Biochemist: The target is a Halobacterial output domain-containing protein from Halobacteriales: MNGELVVEYDEEFDRHVVEFDADDDRSTSEVVVYAVSEVSGEEPTTLRPLGTVIDPDALDTIFDRCPDDDRGDAHISFEYEGYEVTVFSHGRLTITESRT

The starting antibody Fv, numbered sequentially along each chain, is: VH: QVQLTESGPGLVAPSQSLSITCTVSGFSLTDYQVHWVRQPPGKGLEWLVVIFVSGSTSYNSALKSRLSISKDNSKSQVFLKMNSLQTDDTAMYYCARNRVLKYWGQGTTLTVSS VL: DIELTQSPATLSVTPGDSVSLSCRASQSVRYMLHWYQQKSHESPRLLIKYAKHRESGIPSRFSGSGSGTDFTLSINSVETEDFGMYFCQQSRKLPSTFGGGTKLEIK

Predicted starting complex, target first:
Amino acid sequence: MNGELVVEYDEEFDRHVVEFDADDDRSTSEVVVYAVSEVSGEEPTTLRPLGTVIDPDALDTIFDRCPDDDRGDAHISFEYEGYEVTVFSHGRLTITESRT
Amino acid sequence: QVQLTESGPGLVAPSQSLSITCTVSGFSLTDYQVHWVRQPPGKGLEWLVVIFVSGSTSYNSALKSRLSISKDNSKSQVFLKMNSLQTDDTAMYYCARNRVLKYWGQGTTLTVSS
Amino acid sequence: DIELTQSPATLSVTPGDSVSLSCRASQSVRYMLHWYQQKSHESPRLLIKYAKHRESGIPSRFSGSGSGTDFTLSINSVETEDFGMYFCQQSRKLPSTFGGGTKLEIK
């Protein structure tokens, strides 16, 4: 598995997007930290610990979707480092500037 | 509305220190990072430093030994200090909001002259 | 550091001409390349962010293209208000860097 995170820009919604799959060696929490690091320019090790703003176990289990229940677009949204981060159960992460 | 306003001493003698304040309104320093950029007369733009939402900082490596940045979130102010000024530090100094520099202050001129 | 090389240094044109300004990066900046206009005695103005997203309020005659290391700002049918300096900026890696600029001037 490569170590490079691909962060893209969605012009229609003025937001950063990361697509990742279940085969990624990194946890969802790790993907969030590295994605916010890429967008903000701040090193991952100097960001606030993610656990101070959201339960990392809740994030890491969002990929554990029941195949019979895959119609849900389950997501979790939270503020982190001045950004609004949304994680979708289908392996998508979006990052926008905080609304407040 | 989003505003950034720089204020500084204008004229400073060589070897002295610069202190410039960026006062922001229309947004919170808990939500946005602030960058400093300078422009010598008739020349291009040089990025100096950022202070992130978290308060961590990153400096232009060529100037790191002479620069420091801090902020006071409650006063909506970012402070830039530069030591050991030389005449080639003469420039317009801007603060700007976020990594993509959409919102800029009007700039403050620093002249370093004997 | 990522160097940005802008060319040409100066473009002399007549209003109505269409022009392209080049910005080349010494290593990939992916989509994280932004274009600014600066008129005399003014702060820079963001035109295009993330290579091709035109900012709100920017005329449609401005467009951006490219990715990775080669980027272009195009101005279709230059108007008299467009004369001034144009800078590119990369935001992929710190230190953030700017190109040396292209001056767009009246022929």

Structural biologist: All the structures and binding effects here are computed, and none has been tested experimentally.

Biochemist: Is the mutant with heavy D31S and N98G worse at binding than our template, the starting Fv?

Structural biologist: Yes, it's predicted to be far worse. Heavy Asp31 only grazes target Gly82, but heavy Asn98 in CDR-H3 hydrogen-bonds to target Glu97, which a glycine side chain cannot do. The mutant has no reliable pose, so that explanation is tentative.

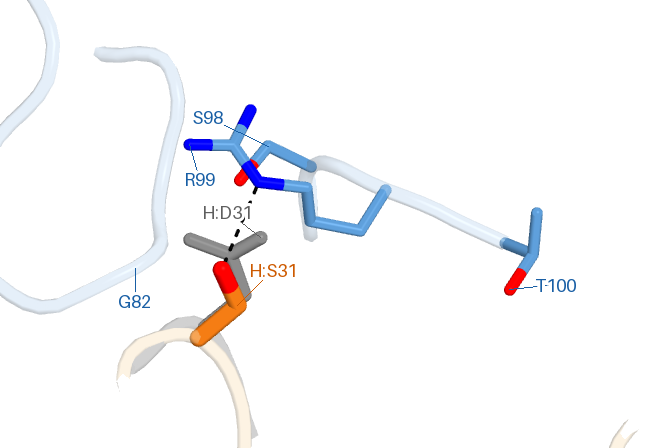
Heavy D31S near target Gly82, Ser98 and Thr100, with the old side chain gray, the new one orange and target residues blue. The close-ups each come from a single predicted structure, whose polar contacts are dashed; a bond that most other predictions lack is treated as absent in the text.

Biochemist: Do heavy Y32K and light L94N reduce binding?

Structural biologist: No, they greatly increase predicted binding. Heavy Tyr32 in CDR-H1 only brushes target Ser98, whereas lysine hydrogen-bonds to the backbone of Ser98 and Thr100. In CDR-L3, asparagine turns leucine's faint contact with target Gly41 into a backbone hydrogen bond. Polar side chains seem to suit this exposed backbone, though either could supply the gain. This mutant becomes the template.

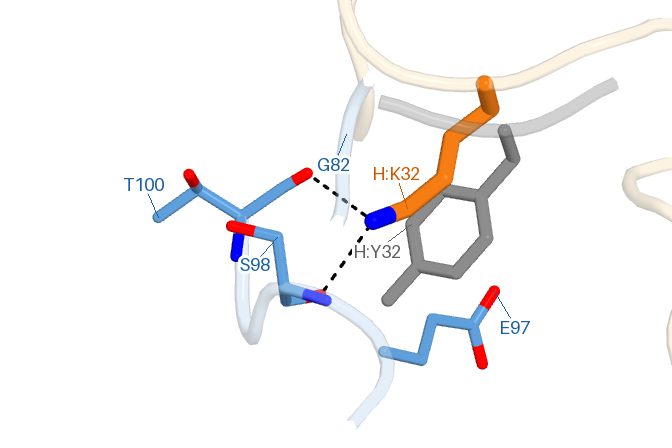
Heavy Y32K beside target Glu97, Ser98 and Thr100.

Biochemist: Do heavy D31N, Q33R and S54N with light Y31I leave binding intact?

Structural biologist: No, they severely impair it in the model, leaving no dependable pose. In the template, heavy Gln33 hydrogen-bonds to target Ser40's backbone, and heavy Ser54 to Glu42 and Thr46's backbone. Light Tyr31 lies against target Val7, Glu8 and Tyr9 and hydrogen-bonds to His16. Isoleucine lacks both its ring and its hydroxyl, which may contribute.

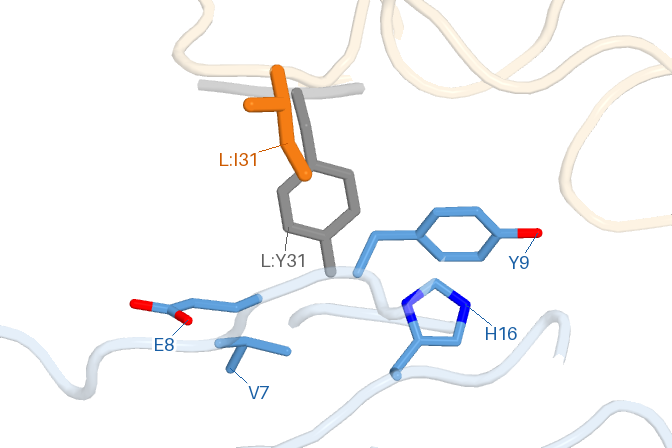
Light Y31I, overlaid on the template's pose, with target Val7, Glu8, Tyr9 and His16.

Biochemist: Is the mutant with heavy K32Y and V53L plus light M32R and N94L a worse binder?

Structural biologist: Yes, far worse by prediction, with no trustworthy placement. It reverts both adopted mutations, presumably surrendering their backbone bonds. It also replaces light Met32, which rests against target Glu38, so the reversions aren't isolated.

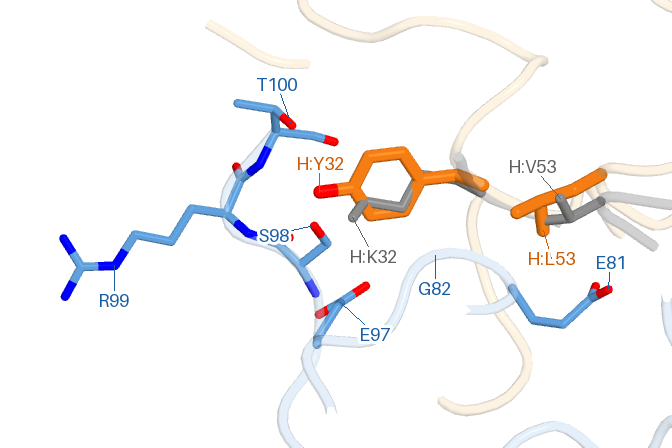
Heavy K32Y and V53L, overlaid on the template's pose, near target Glu81, Ser98 and Thr100.

Biochemist: Do heavy S56T and R99H with light K49R and N94W reduce binding?

Structural biologist: Yes, predicted binding falls sharply, and the pose is unresolved. In the template, heavy Ser56 hydrogen-bonds to target Glu42, heavy Arg99 lies over Ser40 and Gly41, and light framework Lys49 forms a salt bridge with Asp14. Tryptophan may be too bulky where light Asn94 meets Gly41.

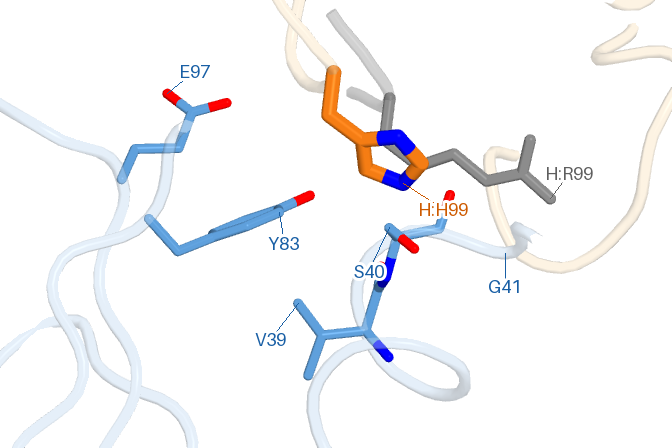
Heavy R99H near target Ser40, Gly41 and Tyr83.

Biochemist: Do heavy D31N and V53G leave binding intact?

Structural biologist: No, the model has it badly impaired. Heavy Asn31 gains a hydrogen bond to target Thr100's backbone, while glycine loses valine's slight contact with Glu81. Nearby, heavy Gln33 switches from target Ser40 to Tyr83, heavy Ser54 switches from Glu42 to Glu81, and heavy Phe52 leaves Gly41. That rearrangement apparently outweighs the new bond.

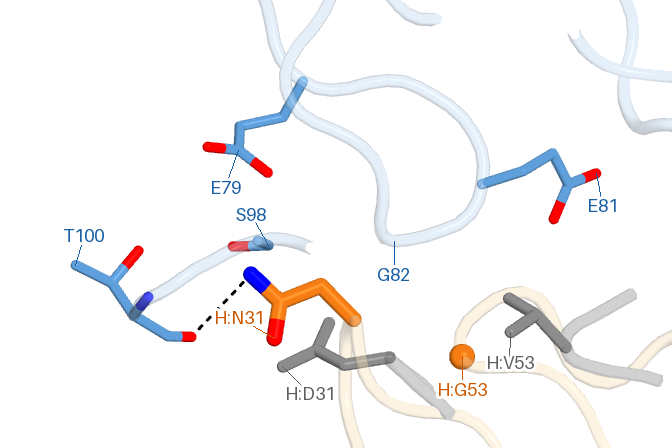
Heavy D31N and V53G near target Glu81, Gly82 and Thr100.

Biochemist: Is binding worse with heavy D31R and light R30K, Y31L and R92K?

Structural biologist: Yes, it's expected to be much worse, and no convincing pose emerges. Light Arg30 normally hydrogen-bonds to target Leu5's backbone, and light Arg92 pairs with Glu4. Lysine keeps their charge but has less reach, and leucine cannot make light Tyr31's bond to target His16. Any of these might matter.

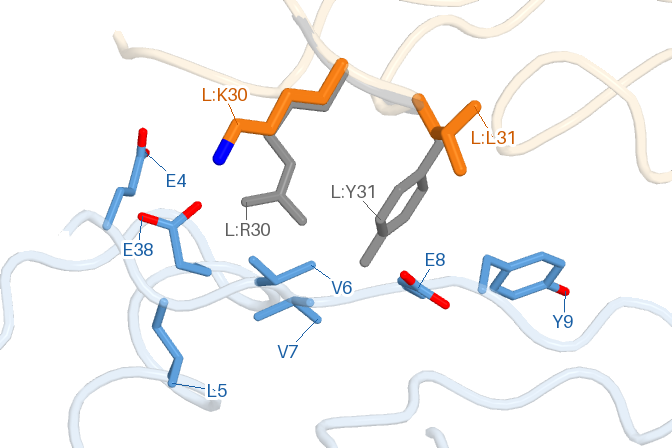
Light R30K and Y31L, overlaid on the template's pose, along target Glu4 to Tyr9.

Biochemist: Do heavy N98R and R99Y reduce binding?

Structural biologist: Yes, the predicted loss is large. Arginine might seem a natural successor to heavy Asn98 opposite target Glu97, but no credible pose results. Its length, or a tyrosine ring where heavy Arg99 covers target Ser40 and Gly41, may fit poorly.

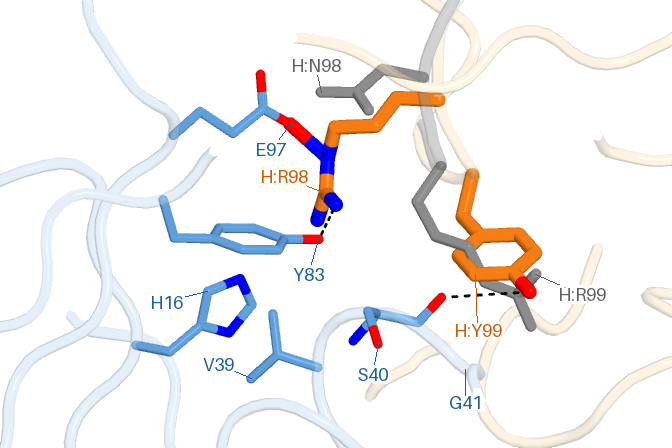
Heavy N98R and R99Y near target Ser40, Gly41 and Glu97.

Biochemist: Do heavy S56N and R97N with light R30F and R92F leave binding intact?

Structural biologist: No, modelled binding suffers greatly, and the placement is uncertain. The template has salt bridges from heavy Arg97 to target Glu97 and from light Arg92 to Glu4. Removing these arginines and light Arg30 probably weakens attraction to this acidic surface.

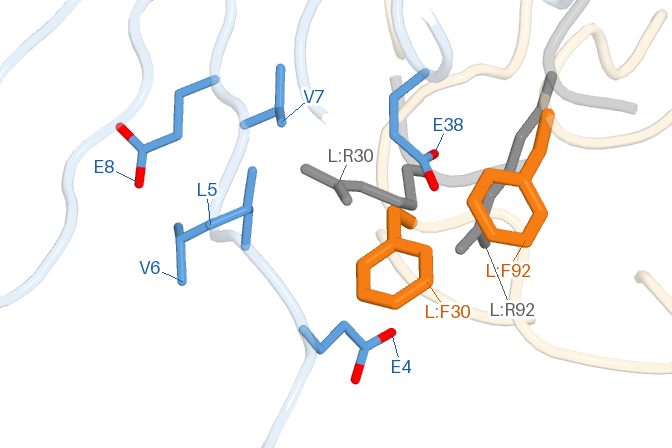
Light R30F and R92F near target Glu4, Leu5 and Glu38.

Biochemist: Is the heavy F52N and V53H mutant a worse binder?

Structural biologist: Yes, far worse in the prediction, without a settled pose. Heavy Phe52 in CDR-H2 covers target Gly41 and Glu42, while heavy Val53 hardly reaches Glu81. Glycine leaves backbone exposed for a flat ring, so losing phenylalanine is a plausible cause.

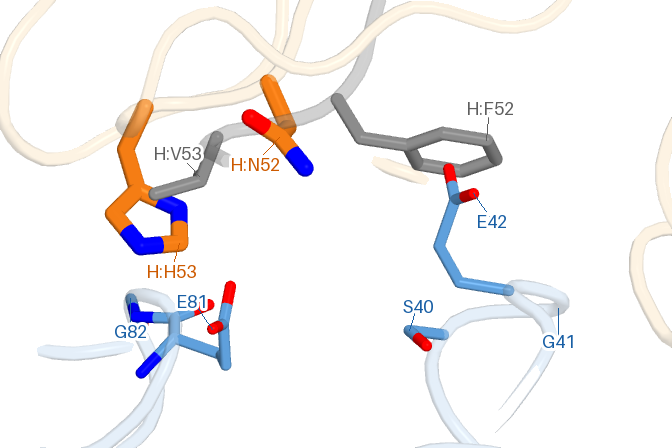
Heavy F52N and V53H near target Gly41, Glu42 and Glu81.

Biochemist: Do heavy S54D and light Y31L reduce binding?

Structural biologist: Yes, steeply according to the model, which cannot place the mutant reliably. Aspartate would put negative charge where heavy Ser54 bonds to target Glu42. Light Tyr31 again loses its ring and hydroxyl, though always alongside other mutations.

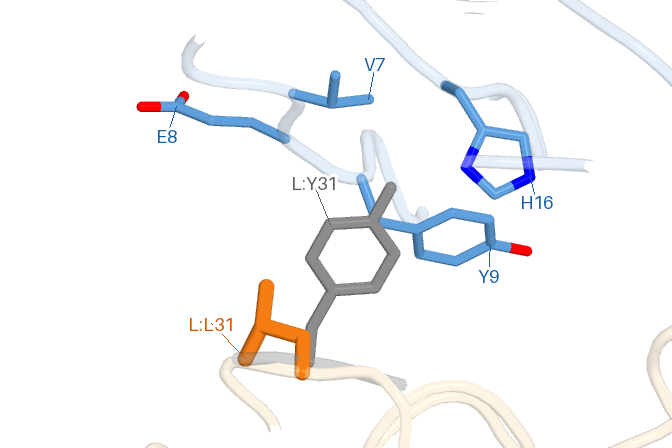
Light Y31L, overlaid on the template's pose, with target Val7, Tyr9 and His16.

Biochemist: Do heavy K32S and light Y50Q leave binding intact?

Structural biologist: No, predicted binding is heavily impaired, with no firm pose. Serine is probably too short for heavy Lys32's backbone bonds, and glutamine lacks the ring that light Tyr50 in CDR-L2 sets against target Tyr9 and His16.

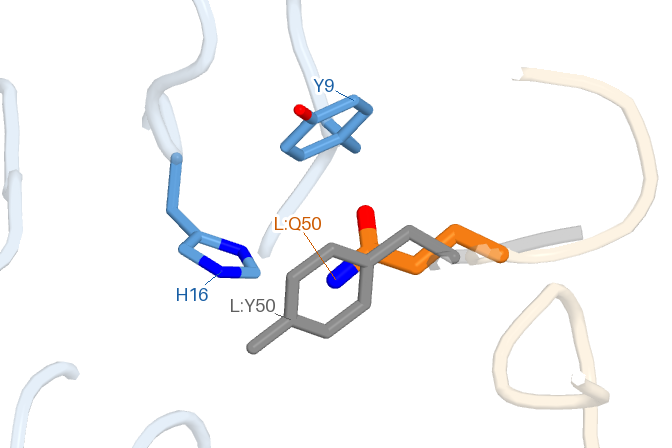
Light Y50Q beside target Tyr9 and His16.

Biochemist: Is binding worse with heavy D31S, V34I and S58A plus light S96L?

Structural biologist: No, it's predicted to be better, and this mutant becomes the template. Heavy Ser31 hydrogen-bonds to target Thr100's backbone, which aspartate only skimmed, and removes a negative charge near Glu81. The other positions make no lasting target contact before or after, but could help indirectly. Asparagine made that backbone bond in a losing mutant, so the bond alone guarantees nothing. Serine's acceptability here also points to N98G in the first mutant's loss, though the background differs.

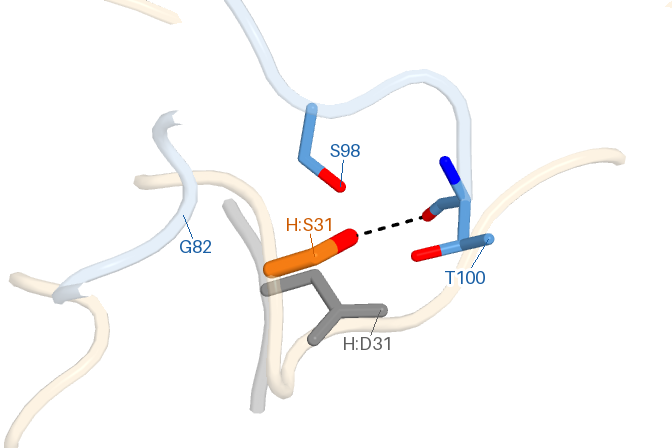
Heavy D31S beside target Gly82, Ser98 and Thr100.

Biochemist: Do heavy F52Y and light R92N reduce binding?

Structural biologist: Yes, they reduce it in the model. Tyrosine keeps phenylalanine's packing and adds a hydrogen bond to target Gly41's backbone, but light Asn94 loses its own bond there. Light Asn92 also gives up arginine's salt bridges to target Glu4 and Glu38, perhaps the greater cost.

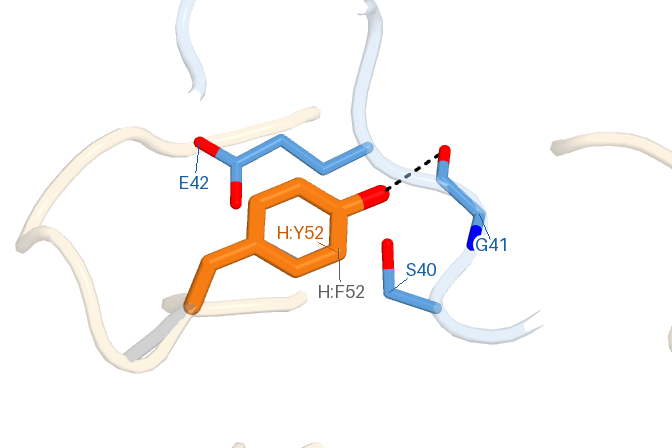
Heavy F52Y beside target Ser40, Gly41 and Glu42.

Biochemist: Do heavy S54G and N98D with light R30K and Y50G leave binding intact?

Structural biologist: No, they're predicted to impair it. Heavy Gly54 loses serine's bond to target Glu42, and heavy Asp98 brings like charge close to Glu97. Light Lys30 bonds to target Val7's backbone but lacks arginine's bridges to Glu4 and Glu38, while light Gly50 abandons His16. A new bridge from heavy Lys32 to target Glu97 apparently cannot compensate.

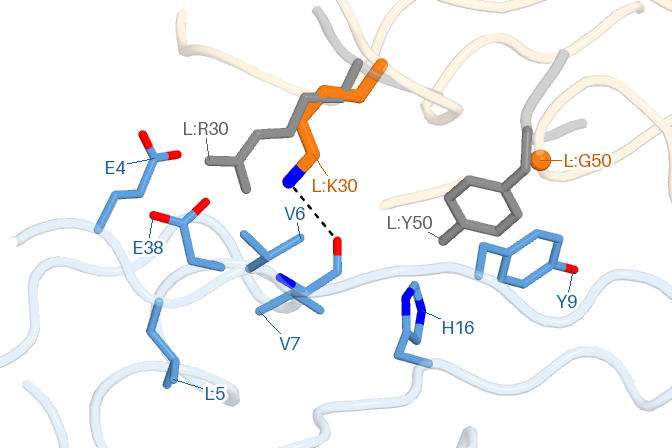
Light R30K and Y50G near target Glu4, Tyr9, His16 and Glu38.

Biochemist: Is the mutant with heavy K32Q and R99D plus light R30N and H53V a worse binder?

Structural biologist: Yes, computed binding is far worse. Heavy Gln32 keeps the bond to target Ser98's backbone, and light Val53 still meets Tyr9. However, light Asn30 forfeits arginine's salt bridges, heavy Asp99 scarcely reaches target Ser40, and heavy Gln33 and Phe52 lose hold of Ser40 and Gly41. The shift toward negative charge probably hurts too.

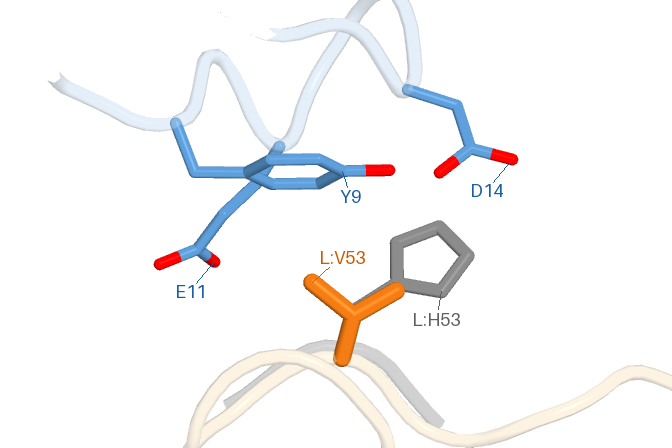
Light H53V near target Tyr9, Glu11 and Asp14.

Biochemist: Do light K52R and N94D reduce binding?

Structural biologist: Yes, predicted binding drops. Arginine rests against target Glu11 just as lysine does. Aspartate, lacking asparagine's amide donor, loses the bond to target Gly41's backbone, and nearby light Arg92 loses its bridges to Glu4 and Glu38. That makes N94D the likelier cause.

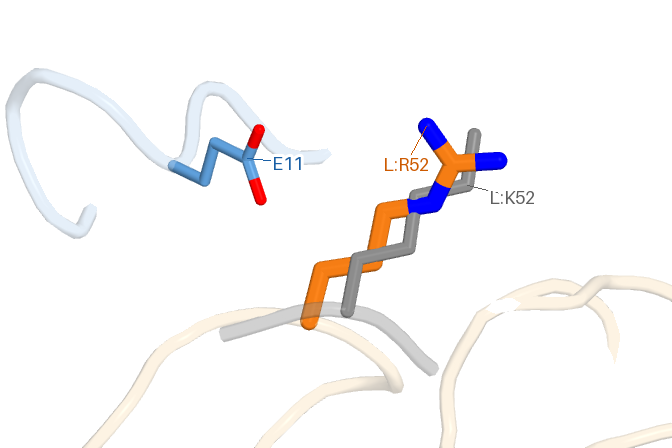
Light K52R beside target Glu11.

Biochemist: Which design is best overall?

Structural biologist: The one carrying heavy D31S, Y32K, V34I and S58A with light L94N and S96L. It's predicted to bind far better than the starting Fv, with moderate confidence in its interface: VH: QVQLTESGPGLVAPSQSLSITCTVSGFSLTSKQIHWVRQPPGKGLEWLVVIFVSGSTAYNSALKSRLSISKDNSKSQVFLKMNSLQTDDTAMYYCARNRVLKYWGQGTTLTVSS VL: DIELTQSPATLSVTPGDSVSLSCRASQSVRYMLHWYQQKSHESPRLLIKYAKHRESGIPSRFSGSGSGTDFTLSINSVETEDFGMYFCQQSRKNPLTFGGGTKLEIK

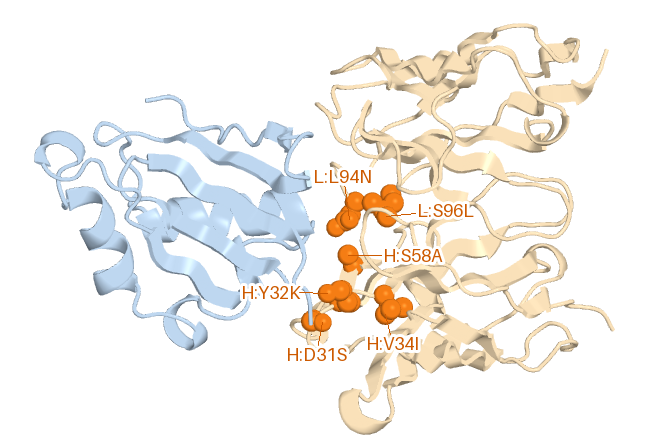
The final complex, with the target pale blue, the binder pale orange and side chains that differ from the start as orange spheres.

Biochemist: What does this target want from a binder?

Structural biologist: The predictions favor positive charge facing its acidic residues: light Arg30 and Arg92 at target Glu4 and Glu38, and light Lys49 at Asp14. They favor aromatic rings, with light Tyr31 and Tyr50 against target Tyr9 and His16, and heavy Phe52 over Gly41 and Glu42, beside heavy Arg99 on Ser40 and Gly41.

Hydrogen-bond donors do the rest. Heavy Ser31, Lys32 and Gln33 and light Asn94 reach the target backbone at Thr100, Ser98, Ser40 and Gly41, respectively. Heavy Ser54 and Ser56 meet target Glu42, and heavy Asn98 meets Glu97.

The models disfavor adding aspartates at the interface, stripping its arginines or rings, and gaining a hydrogen bond at its neighbors' expense. Since every mutant combines mutations, these individual preferences remain inferences.